# Fitting an antibody to an acidic, partly nonpolar surface

A surface that mixes carboxylates with nonpolar side chains poses a double problem: a binder must cover the greasy patches without leaving nearby charges short of partners. The target here, a DUF4926 domain-containing protein from Oxalobacteraceae, presents such a surface to an antibody Fv. All structures and outcomes below are computed predictions, and none comes from an assay.

Target sequence: MKFEQYDVVRLKGLHMQVRDHADEFNLRLPVAGDVATIVEVYSKPPGYVLECSDRTGITQWLIAFGPDDVELELVE

Starting Fv: VH: QVQLQQSGAELVKPGASVKLSCKASGYTFTSYYINWVRQRPEQGLEWIGWINPGSGGTQYNEKFKGKATLTTDTSSSTAYMQLSRLTSEDSAVYFCAREERFGLFIYWGQGTLVTVSA VL: DIVMTQSPATLSVTPGDRVSLSCRASQSIGMSLHWYQQKSHESPRLLIKYATYLASGIPSRFSGSGSGSDFTLSINSVEPEDVGVYYCQNYSDGLVTFGAGTKLELK

Folding the sequences together gives this model.
Amino acid sequence: MKFEQYDVVRLKGLHMQVRDHADEFNLRLPVAGDVATIVEVYSKPPGYVLECSDRTGITQWLIAFGPDDVELELVE
Amino acid sequence: QVQLQQSGAELVKPGASVKLSCKASGYTFTSYYINWVRQRPEQGLEWIGWINPGSGGTQYNEKFKGKATLTTDTSSSTAYMQLSRLTSEDSAVYFCAREERFGLFIYWGQGTLVTVSA
Amino acid sequence: DIVMTQSPATLSVTPGDRVSLSCRASQSIGMSLHWYQQKSHESPRLLIKYATYLASGIPSRFSGSGSGSDFTLSINSVEPEDVGVYYCQNYSDGLVTFGAGTKLELK
């Protein structure tokens, strides 16, 4: 199954080293269980840009993932 | 602390080749592509190509195929660009930049000036 | 090949002005557009990622808008240190394309 732009997804698994993304551009690292919105979808090579915001709309992280970097499930 | 330290200025003659370096530190070198960008005097930015240090894979702007050759040395965390058969049109500042997946550039080297003069 | 067209080529402003810089893609690129600032004798600096997301450490007077093929970088009150050249940049299918740039200068 593939996901589309603006789908809301949950991170079921995280299969990459994300500590290299922990810089001034993200407030915290992604963790399994996070709910994110797909901002962009790439096909060549395949991948997703995901954005996770807190309850007040403040972006916690915005990171691009390859297809094997993360396991996603659609949230209703 | 991510840093990209580029080699010093080059003064070279037409027809020669030059090999520029971009030494990375503060991160896992093989986890990020290195891109190279040219800026001629009073001109905009021109993308040259990228290299994946983990695999050695490359992609070039068609304009630079045959002119630029990208390589890496993972033991020294250094990316290289060789420019061949130099002409005055190759006189420029050359930047390296670390690619944050899908063509986003946060960390840049300071640039290397190449001057091609008879 | 995707062409990125920036306008105007040069923009002369007075500190405090609200300004807008245009970047147009020759085809739809979604949100795969980034904005950079380059000051004289410096490396480019990321300002806006994915069309609308302000990069860390960038003053809030900068903002980005647009999606698809028509994008705008806005500075709501220009400061003297904002002098420089502003580039938009797209990524598509492993290829990187920069616009020609908009030079921002003081009157």
């Amino acid at each position: 199954m593939k996901f589309e732009q603006y789908d809301v997804v949950r991170l079921k698994g995280l299969h990459m080293q994300v500590r290299d993304h922990a810089d001034e551009f993200n407030l915290r690292l992604p963790v399994a269980g996070d709910v994110a919105t797909i901002v962009e979808v790439y096909s060549k090579p395949p991948g997703y840009v995901l954005e996770c915001s807190d309850r007040t709309g403040i972006t916690q992280w915005l990171i691009a993932f390859g297809p094997d970097d993360v396991e996603l499930e659609l949230v209703e | 602390q991510v840093q990209l330290q580029q080699s010093g200025a080059e003064l070279v003659k037409p027809g020669a080749s030059v090999k520029l370096s971009c030494k990375a530190s503060g991160y896992t070198f093989t986890s990020y592509y290195i891109n190279w960008v040219r800026q001629r005097p009073e001109q905009g930015l021109e993308w040259i190509g990228w290299i994946n240090p983990g695999s050695g894979g490359t992609q070039y702007n068609e304009k630079f195929k045959g002119k630029a050759t990208l390589t890496t040395d993972t033991s020294s965390s250094t990316a290289y660009m060789q420019l061949s058969r130099l002409t005055s049109e190759d006189s420029a500042v050359y930047f390296c930049a670390r690619e944050e997946r899908f063509g986003l550039f946060i960390y840049w080297g300071q640039g290397t000036l190449v001057t091609v003069s008879a | 090949d995707i062409v990125m067209t920036q306008s105007p080529a040069t923009l002369s402003v007075t500190p405090g002005d609200r300004v807008s810089l245009s970047c147009r893609a020759s085809q739809s690129i979604g949100m795969s557009l980034h904005w950079y600032q380059q000051k004289s004798h410096e490396s480019p600096r990321l300002l806006i990622k994915y069309a609308t997301y302000l990069a860390s450490g960038i003053p809030s007077r900068f903002s980005g808008s647009g999606s698809g093929s028509d994008f705008t970088l806005s500075i709501n009150s220009v400061e003297p240190e904002d002098v420089g050249v502003y580039y938009c940049q797209n990524y598509s299918d492993g290829l990187v394309t920069f616009g020609a740039g908009t030079k921002l200068e003081l009157k």

Antibody residues carry H: for the heavy chain or L: for the light chain and are numbered sequentially along each; target residues have no prefix. In the starting model, the light chain lies against strand residues V39, E40, Y42, V49 and L62, while CDR-H3 reaches P45, A64 and D69. Each step modifies the current lead, initially this starting design, and is compared with it.

## Step 1. L:S56K

The CDR-L2 substitution L:S56K scores level with the current lead and is not kept. Lysine still rests against E24 and F25, but gives up serine's hydrogen bond to the E24 backbone and forms no salt bridge. L:S32 also loses its side-chain hydrogen bond to E40. Neither bond appears essential.

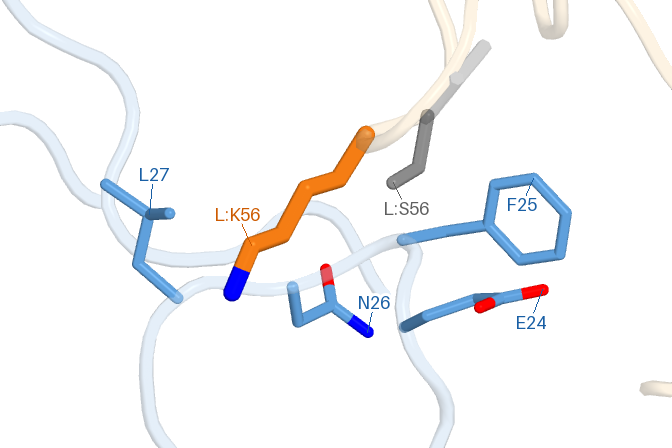
L:S56K beside E24 and F25, with the old side chain gray, the new one orange and target residues blue. In every panel, a dashed line is a polar contact in that particular model; the text follows the consensus of the predictions, so the two can differ.

## Step 2. H:F102I and L:S56T

Together, H:F102I and L:S56T are strongly disfavored by the calculation, and no reliable complex emerges. The CDR-H3 phenylalanine had fitted against Y42, P45, G47 and A64, a surface that a branched isoleucine may cover poorly. Threonine is the milder change, although the pair does not separate their effects.

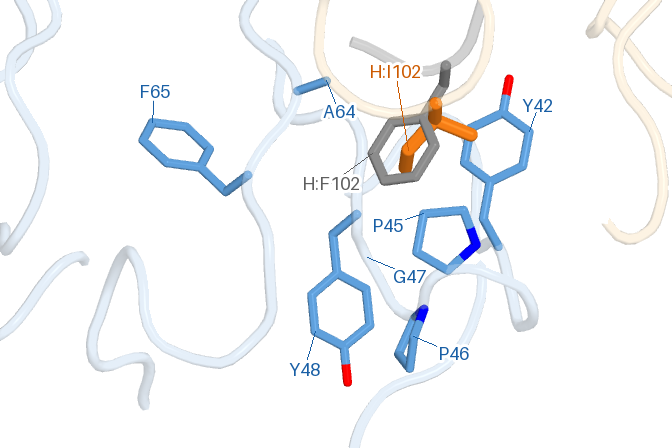
H:F102I among Y42, P45, G47 and A64.

## Step 3. L:M31R

L:M31R, in CDR-L1, scores above the current lead and is carried forward. Arginine preserves methionine's contact with V39 and its backbone hydrogen bond to E40, and also reaches Y6. The added packing plausibly explains the gain, which comes despite L:S32 losing its side-chain bond to E40. Positive charge may suit this acidic target, but the arginine makes no salt bridge.

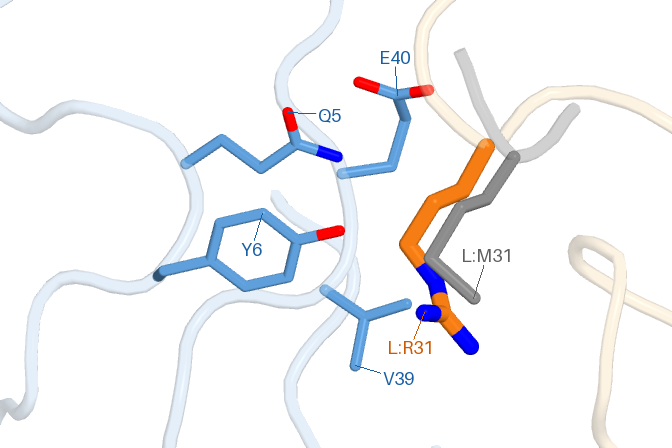
L:M31R near Q5, Y6, V39 and E40.

## Step 4. L:K49F

The calculation strongly disfavors the framework substitution L:K49F, leaving the docking uncertain. In the current lead, lysine lies against L62 and forms a salt bridge with D23. Phenylalanine supplies nonpolar surface but no charge, so the missing ion pair, the ring's bulk or both may be responsible.

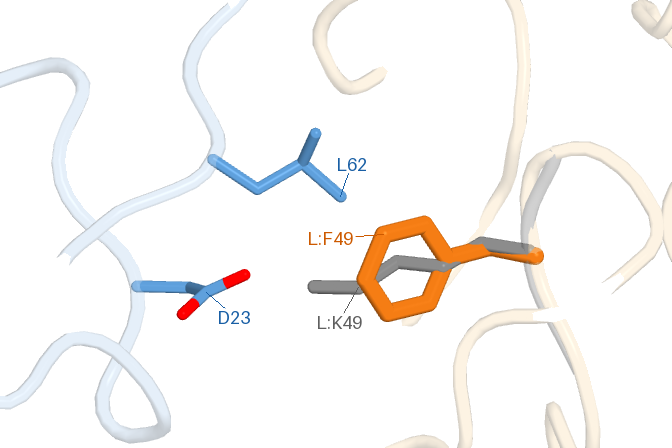
L:K49F overlaid on the current lead's pose, with D23 and L62.

## Step 5. L:Y50H and L:D93N

Combining L:Y50H with L:D93N scores far below the current lead, with no dependable placement of the antibody. The CDR-L2 tyrosine had covered V39, V49 and L62, which probably suit a smaller, more polar histidine less well. In CDR-L3, asparagine removes a negative charge that touched K44. Either change could contribute.

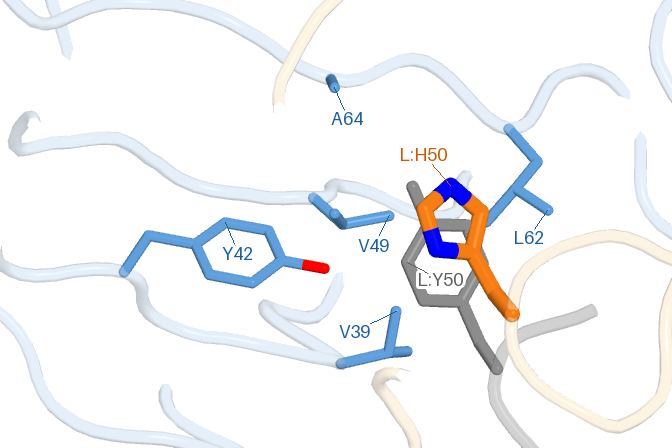
L:Y50H facing V39, V49 and L62.

## Step 6. L:Y50P

On its own, L:Y50P is heavily disfavored, and the model cannot settle on a binding mode. Proline removes the ring that covered V39, V49 and L62 and constrains the backbone. Lost packing fits both replacements at this position, though proline may also distort the loop.

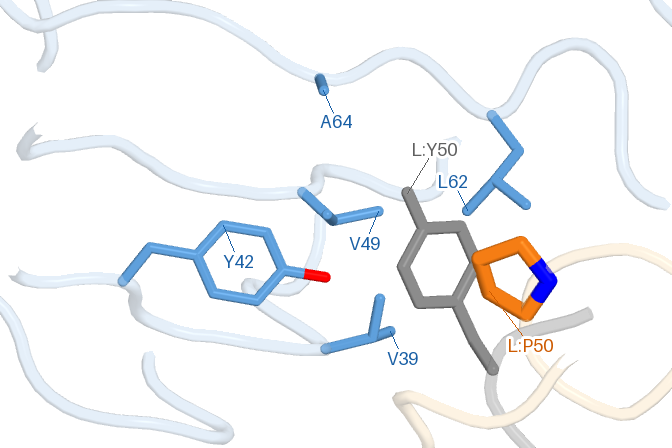
L:Y50P with V39, Y42, V49 and L62.

## Step 7. H:T28I and L:Y91K

H:T28I with L:Y91K scores far below the current lead. The CDR-H1 residue only grazes D20, whether threonine or isoleucine. In CDR-L3, tyrosine had leaned on Y42, whereas lysine finds no stable partner, and L:D93 loses contact with K44. Small gains at E24 and E40 do not compensate. The disruption around CDR-L3 is the likelier cause.

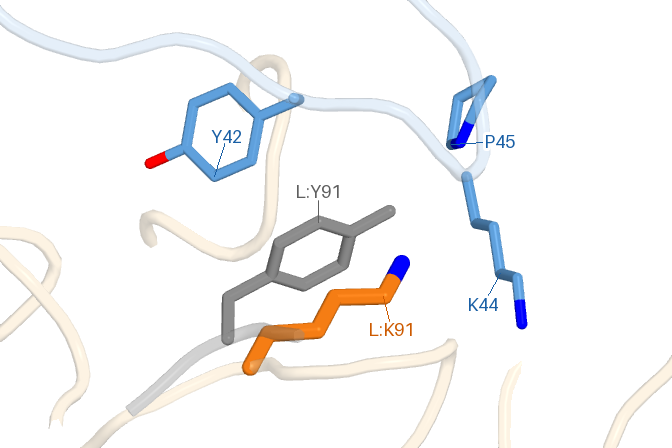
L:Y91K near Y42, K44 and P45.

## Step 8. L:I29N and L:R31N

The CDR-L1 pair L:I29N and L:R31N is strongly disfavored. Residue L:29 remains marginal to E40. At L:31, asparagine trades packing on Y6 and V39 for hydrogen bonds to Y6 and the V39 backbone, while L:S32 loses its backbone bond to E40. New hydrogen bonds need not repay lost packing, and replacing the isoleucine may also unsettle the loop.

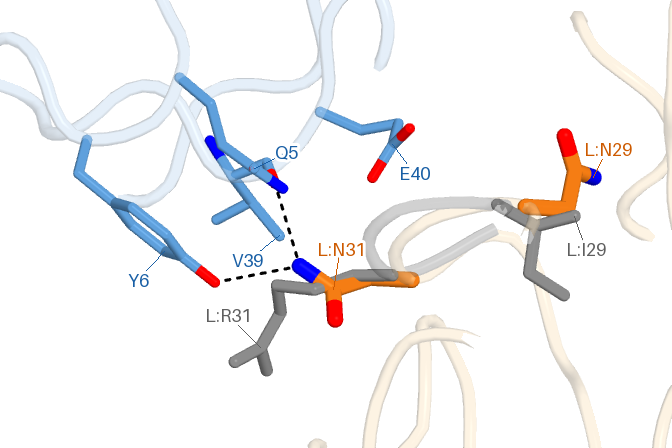
L:R31N and L:I29N beside Q5, Y6, V39 and E40.

## Step 9. H:I106G and L:G30S

The calculation favors H:I106G with L:G30S, and both enter the current lead. In CDR-L1, glycine had only brushed Q5 and E40; serine hydrogen-bonds to both. In CDR-H3, an isoleucine that skimmed D23 becomes a glycine that skims F25. Neighboring H:Y107 now meets F25, and L:S56 bonds to the E24 backbone. Either the hydroxyl or the extra room in CDR-H3 could underlie the improvement.

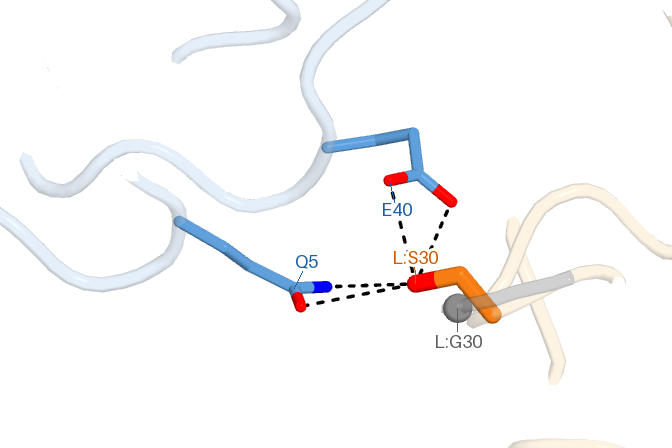
L:G30S with Q5 and E40.

## Step 10. L:I29L and L:Y53E

With L:I29L and L:Y53E, the design scores far below the current lead and yields no trustworthy complex. The CDR-L2 tyrosine had lain across V39, E51 and L62. Glutamate would remove that cover and bring negative charge toward E51. This seems more damaging than exchanging isoleucine for leucine at the fringe of E40, but neither is tested alone.

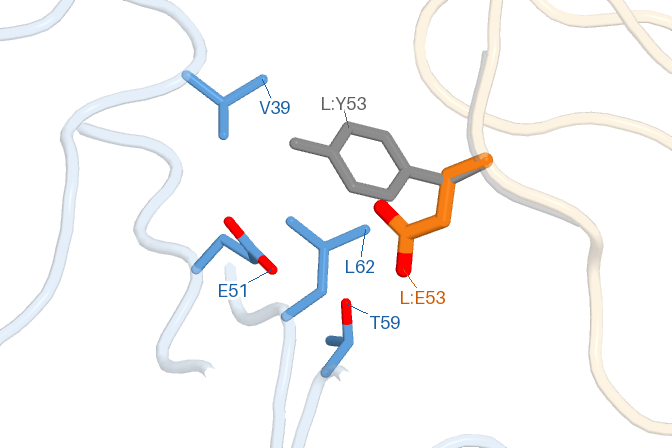
L:Y53E overlaid on the current lead's pose, with V39, E51, T59 and L62.

## Step 11. H:Y27S and L:S56A

H:Y27S and L:S56A together score on a par with the current lead and are set aside. Neither residue at H:27, in CDR-H1, engages the target consistently. Alanine at L:56 touches E24, giving up serine's bond to that residue's backbone and its contact with F25. As in step 1, the hydroxyl looks dispensable.

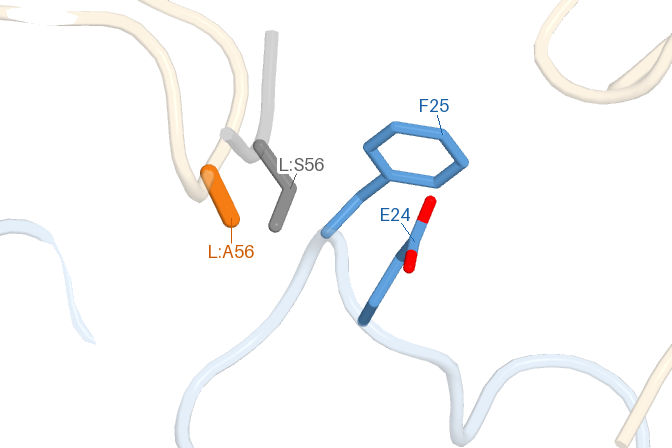
L:S56A beside E24 and F25.

## Step 12. L:L95I

The calculation is essentially indifferent to L:L95I, so leucine stays. Neither isomer at this CDR-L3 position makes lasting contact with the target, consistent with the unchanged outcome.

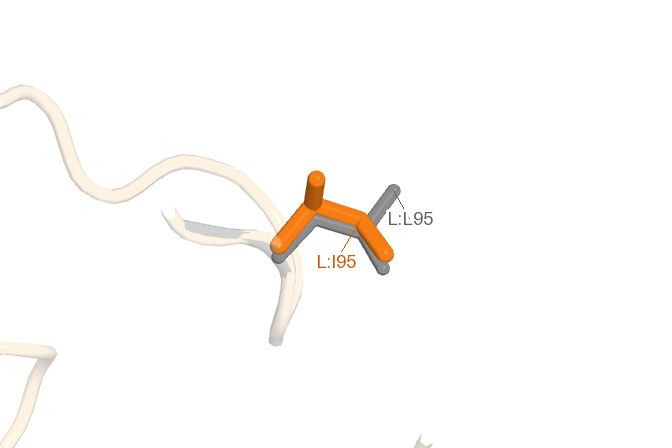
L:L95I, with no target residue close enough to draw.

## Step 13. H:Y32H and H:F105L

H:Y32H combined with H:F105L scores above the current lead, and both are retained. The CDR-H1 tyrosine, which touched D20 at the start, has by now no steady contact. Histidine hydrogen-bonds to the D20 backbone and rests against H21. The CDR-H3 residue H:105 has no regular target partner before or after, so any effect is probably indirect.

Elsewhere, H:S31 meets D20, H:R101 bonds to the A64 backbone and L:K49 regains its salt bridge with D23, while the H:Y107 contact with F25 and the L:S56 bond to E24 disappear. This wider adjustment cannot be credited to one substitution.

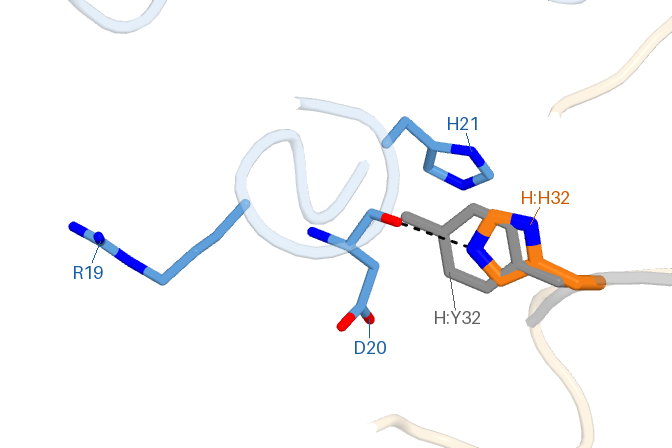
H:Y32H near R19, D20 and H21.

## Step 14. H:S31P and L:Y53W

The pair H:S31P and L:Y53W is strongly disfavored by the calculation. Proline keeps the CDR-H1 contact with D20. Tryptophan lies against T59 and L62, abandoning tyrosine's contacts with V39 and E51, including a hydrogen bond to E51. Despite new packing on F25, contacts with Y6 and backbone bonds involving L:S32 and H:R101 are lost. The larger ring may shift the interface, though proline could share responsibility.

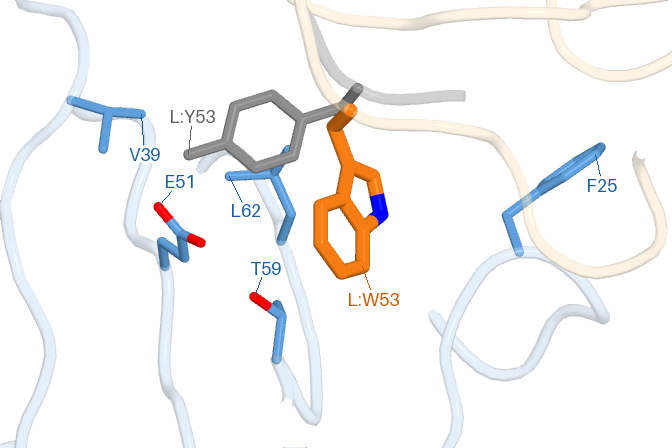
L:Y53W among V39, E51, T59 and L62.

## Step 15. L:Y53H and L:S56A

L:Y53H with L:S56A scores below the current lead. Histidine, like tryptophan, touches T59 and L62 but leaves V39 and E51. Alanine keeps F25 and adds N26, while several contacts with Y6, D20 and A64 lapse. Since L:S56A was tolerated in step 11, suspicion falls on L:53, where tyrosine's shape and hydroxyl seem to matter beyond aromaticity alone.

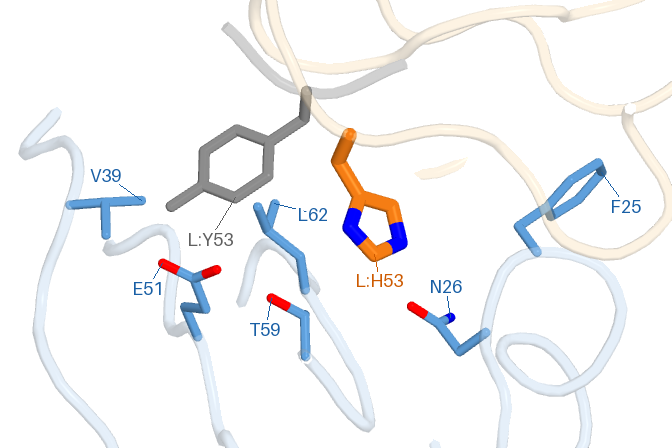
L:Y53H with V39, E51, T59 and L62.

## Step 16. H:H32Y and H:R101Q

The calculation disfavors the reversion H:H32Y combined with H:R101Q. Tyrosine touches R19 instead of D20 and H21. In CDR-H3, glutamine hydrogen-bonds to R19 and the backbones of L62 and A64, but lacks arginine's salt bridge with D69 and its packing on F65. H:R98 replaces L:K49 as the partner of D23, and H:E100 brings a like charge near that aspartate. Again, added hydrogen bonds do not ensure a better design.

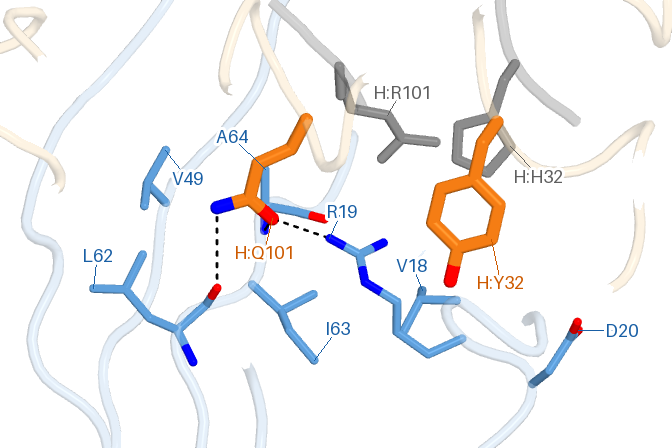
H:R101Q and H:H32Y near R19, D20, L62 and A64.

## Step 17. L:Y91V

L:Y91V scores below the current lead. Valine fails to maintain tyrosine's contact with Y42, and L:R31 leaves Y6, although L:S32 recovers its side-chain bond to E40. Taken with the lysine in step 7, this suggests that reaching Y42 calls for a broad ring.

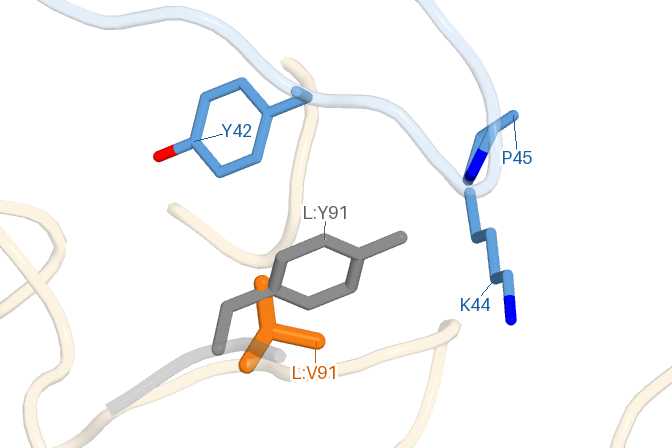
L:Y91V beside Y42, K44 and P45.

## Step 18. H:F102L

Alone, H:F102L is strongly disfavored. Leucine still touches Y42, P45 and A64, but loses phenylalanine's contacts with P46 and G47. The light chain also loses polar interactions with D23, E40 and E51, while gains at D20 and E24 fail to compensate. Hydrophobicity is apparently insufficient here: the flat ring may help seat the whole Fv, which would also fit step 2.

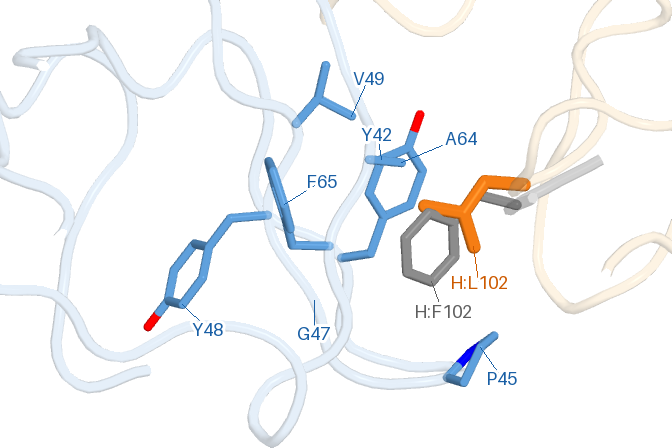
H:F102L among Y42, P45, G47 and A64.

## The resulting design

The best design is the lead from step 13, carrying H:Y32H, H:F105L, H:I106G, L:G30S and L:M31R. It scores far above the starting Fv, and its interface is predicted with moderate confidence.

Final Fv: VH: QVQLQQSGAELVKPGASVKLSCKASGYTFTSHYINWVRQRPEQGLEWIGWINPGSGGTQYNEKFKGKATLTTDTSSSTAYMQLSRLTSEDSAVYFCAREERFGLLGYWGQGTLVTVSA VL: DIVMTQSPATLSVTPGDRVSLSCRASQSISRSLHWYQQKSHESPRLLIKYATYLASGIPSRFSGSGSGSDFTLSINSVEPEDVGVYYCQNYSDGLVTFGAGTKLELK

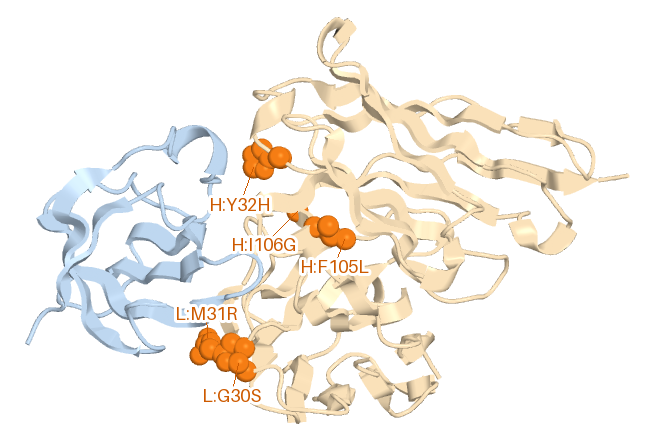
The final complex, with the target pale blue, the antibody pale orange and side chains that differ from the start as orange spheres.

## What the target wants

The predictions favor an aromatic core: phenylalanine at H:102 against Y42, P45, P46, G47 and A64, tyrosine at L:91 against Y42, and tyrosines at L:50 and L:53 over V49, V39 and L62, with L:Y53 also bonding to E51. Single substitutions support the first three positions; the case for L:53 rests on pairs.

Around this core, they favor long, basic side chains: L:K49 for D23 and L62, L:R31 for packing on Y6 and V39, and, less directly, H:R101 for D69 and F65. Serines at L:30 and L:32 bond along the Q5, E40 and Y42 edge, and histidine at H:32 meets D20 and H21, though their individual contributions are unresolved. L:56 and L:95 tolerate some variation.

The predictions argue against replacing core rings with aliphatic side chains, assuming that one aromatic residue can stand in for another, placing an acid beside E51, or sacrificing established packing and salt bridges for extra hydrogen bonds.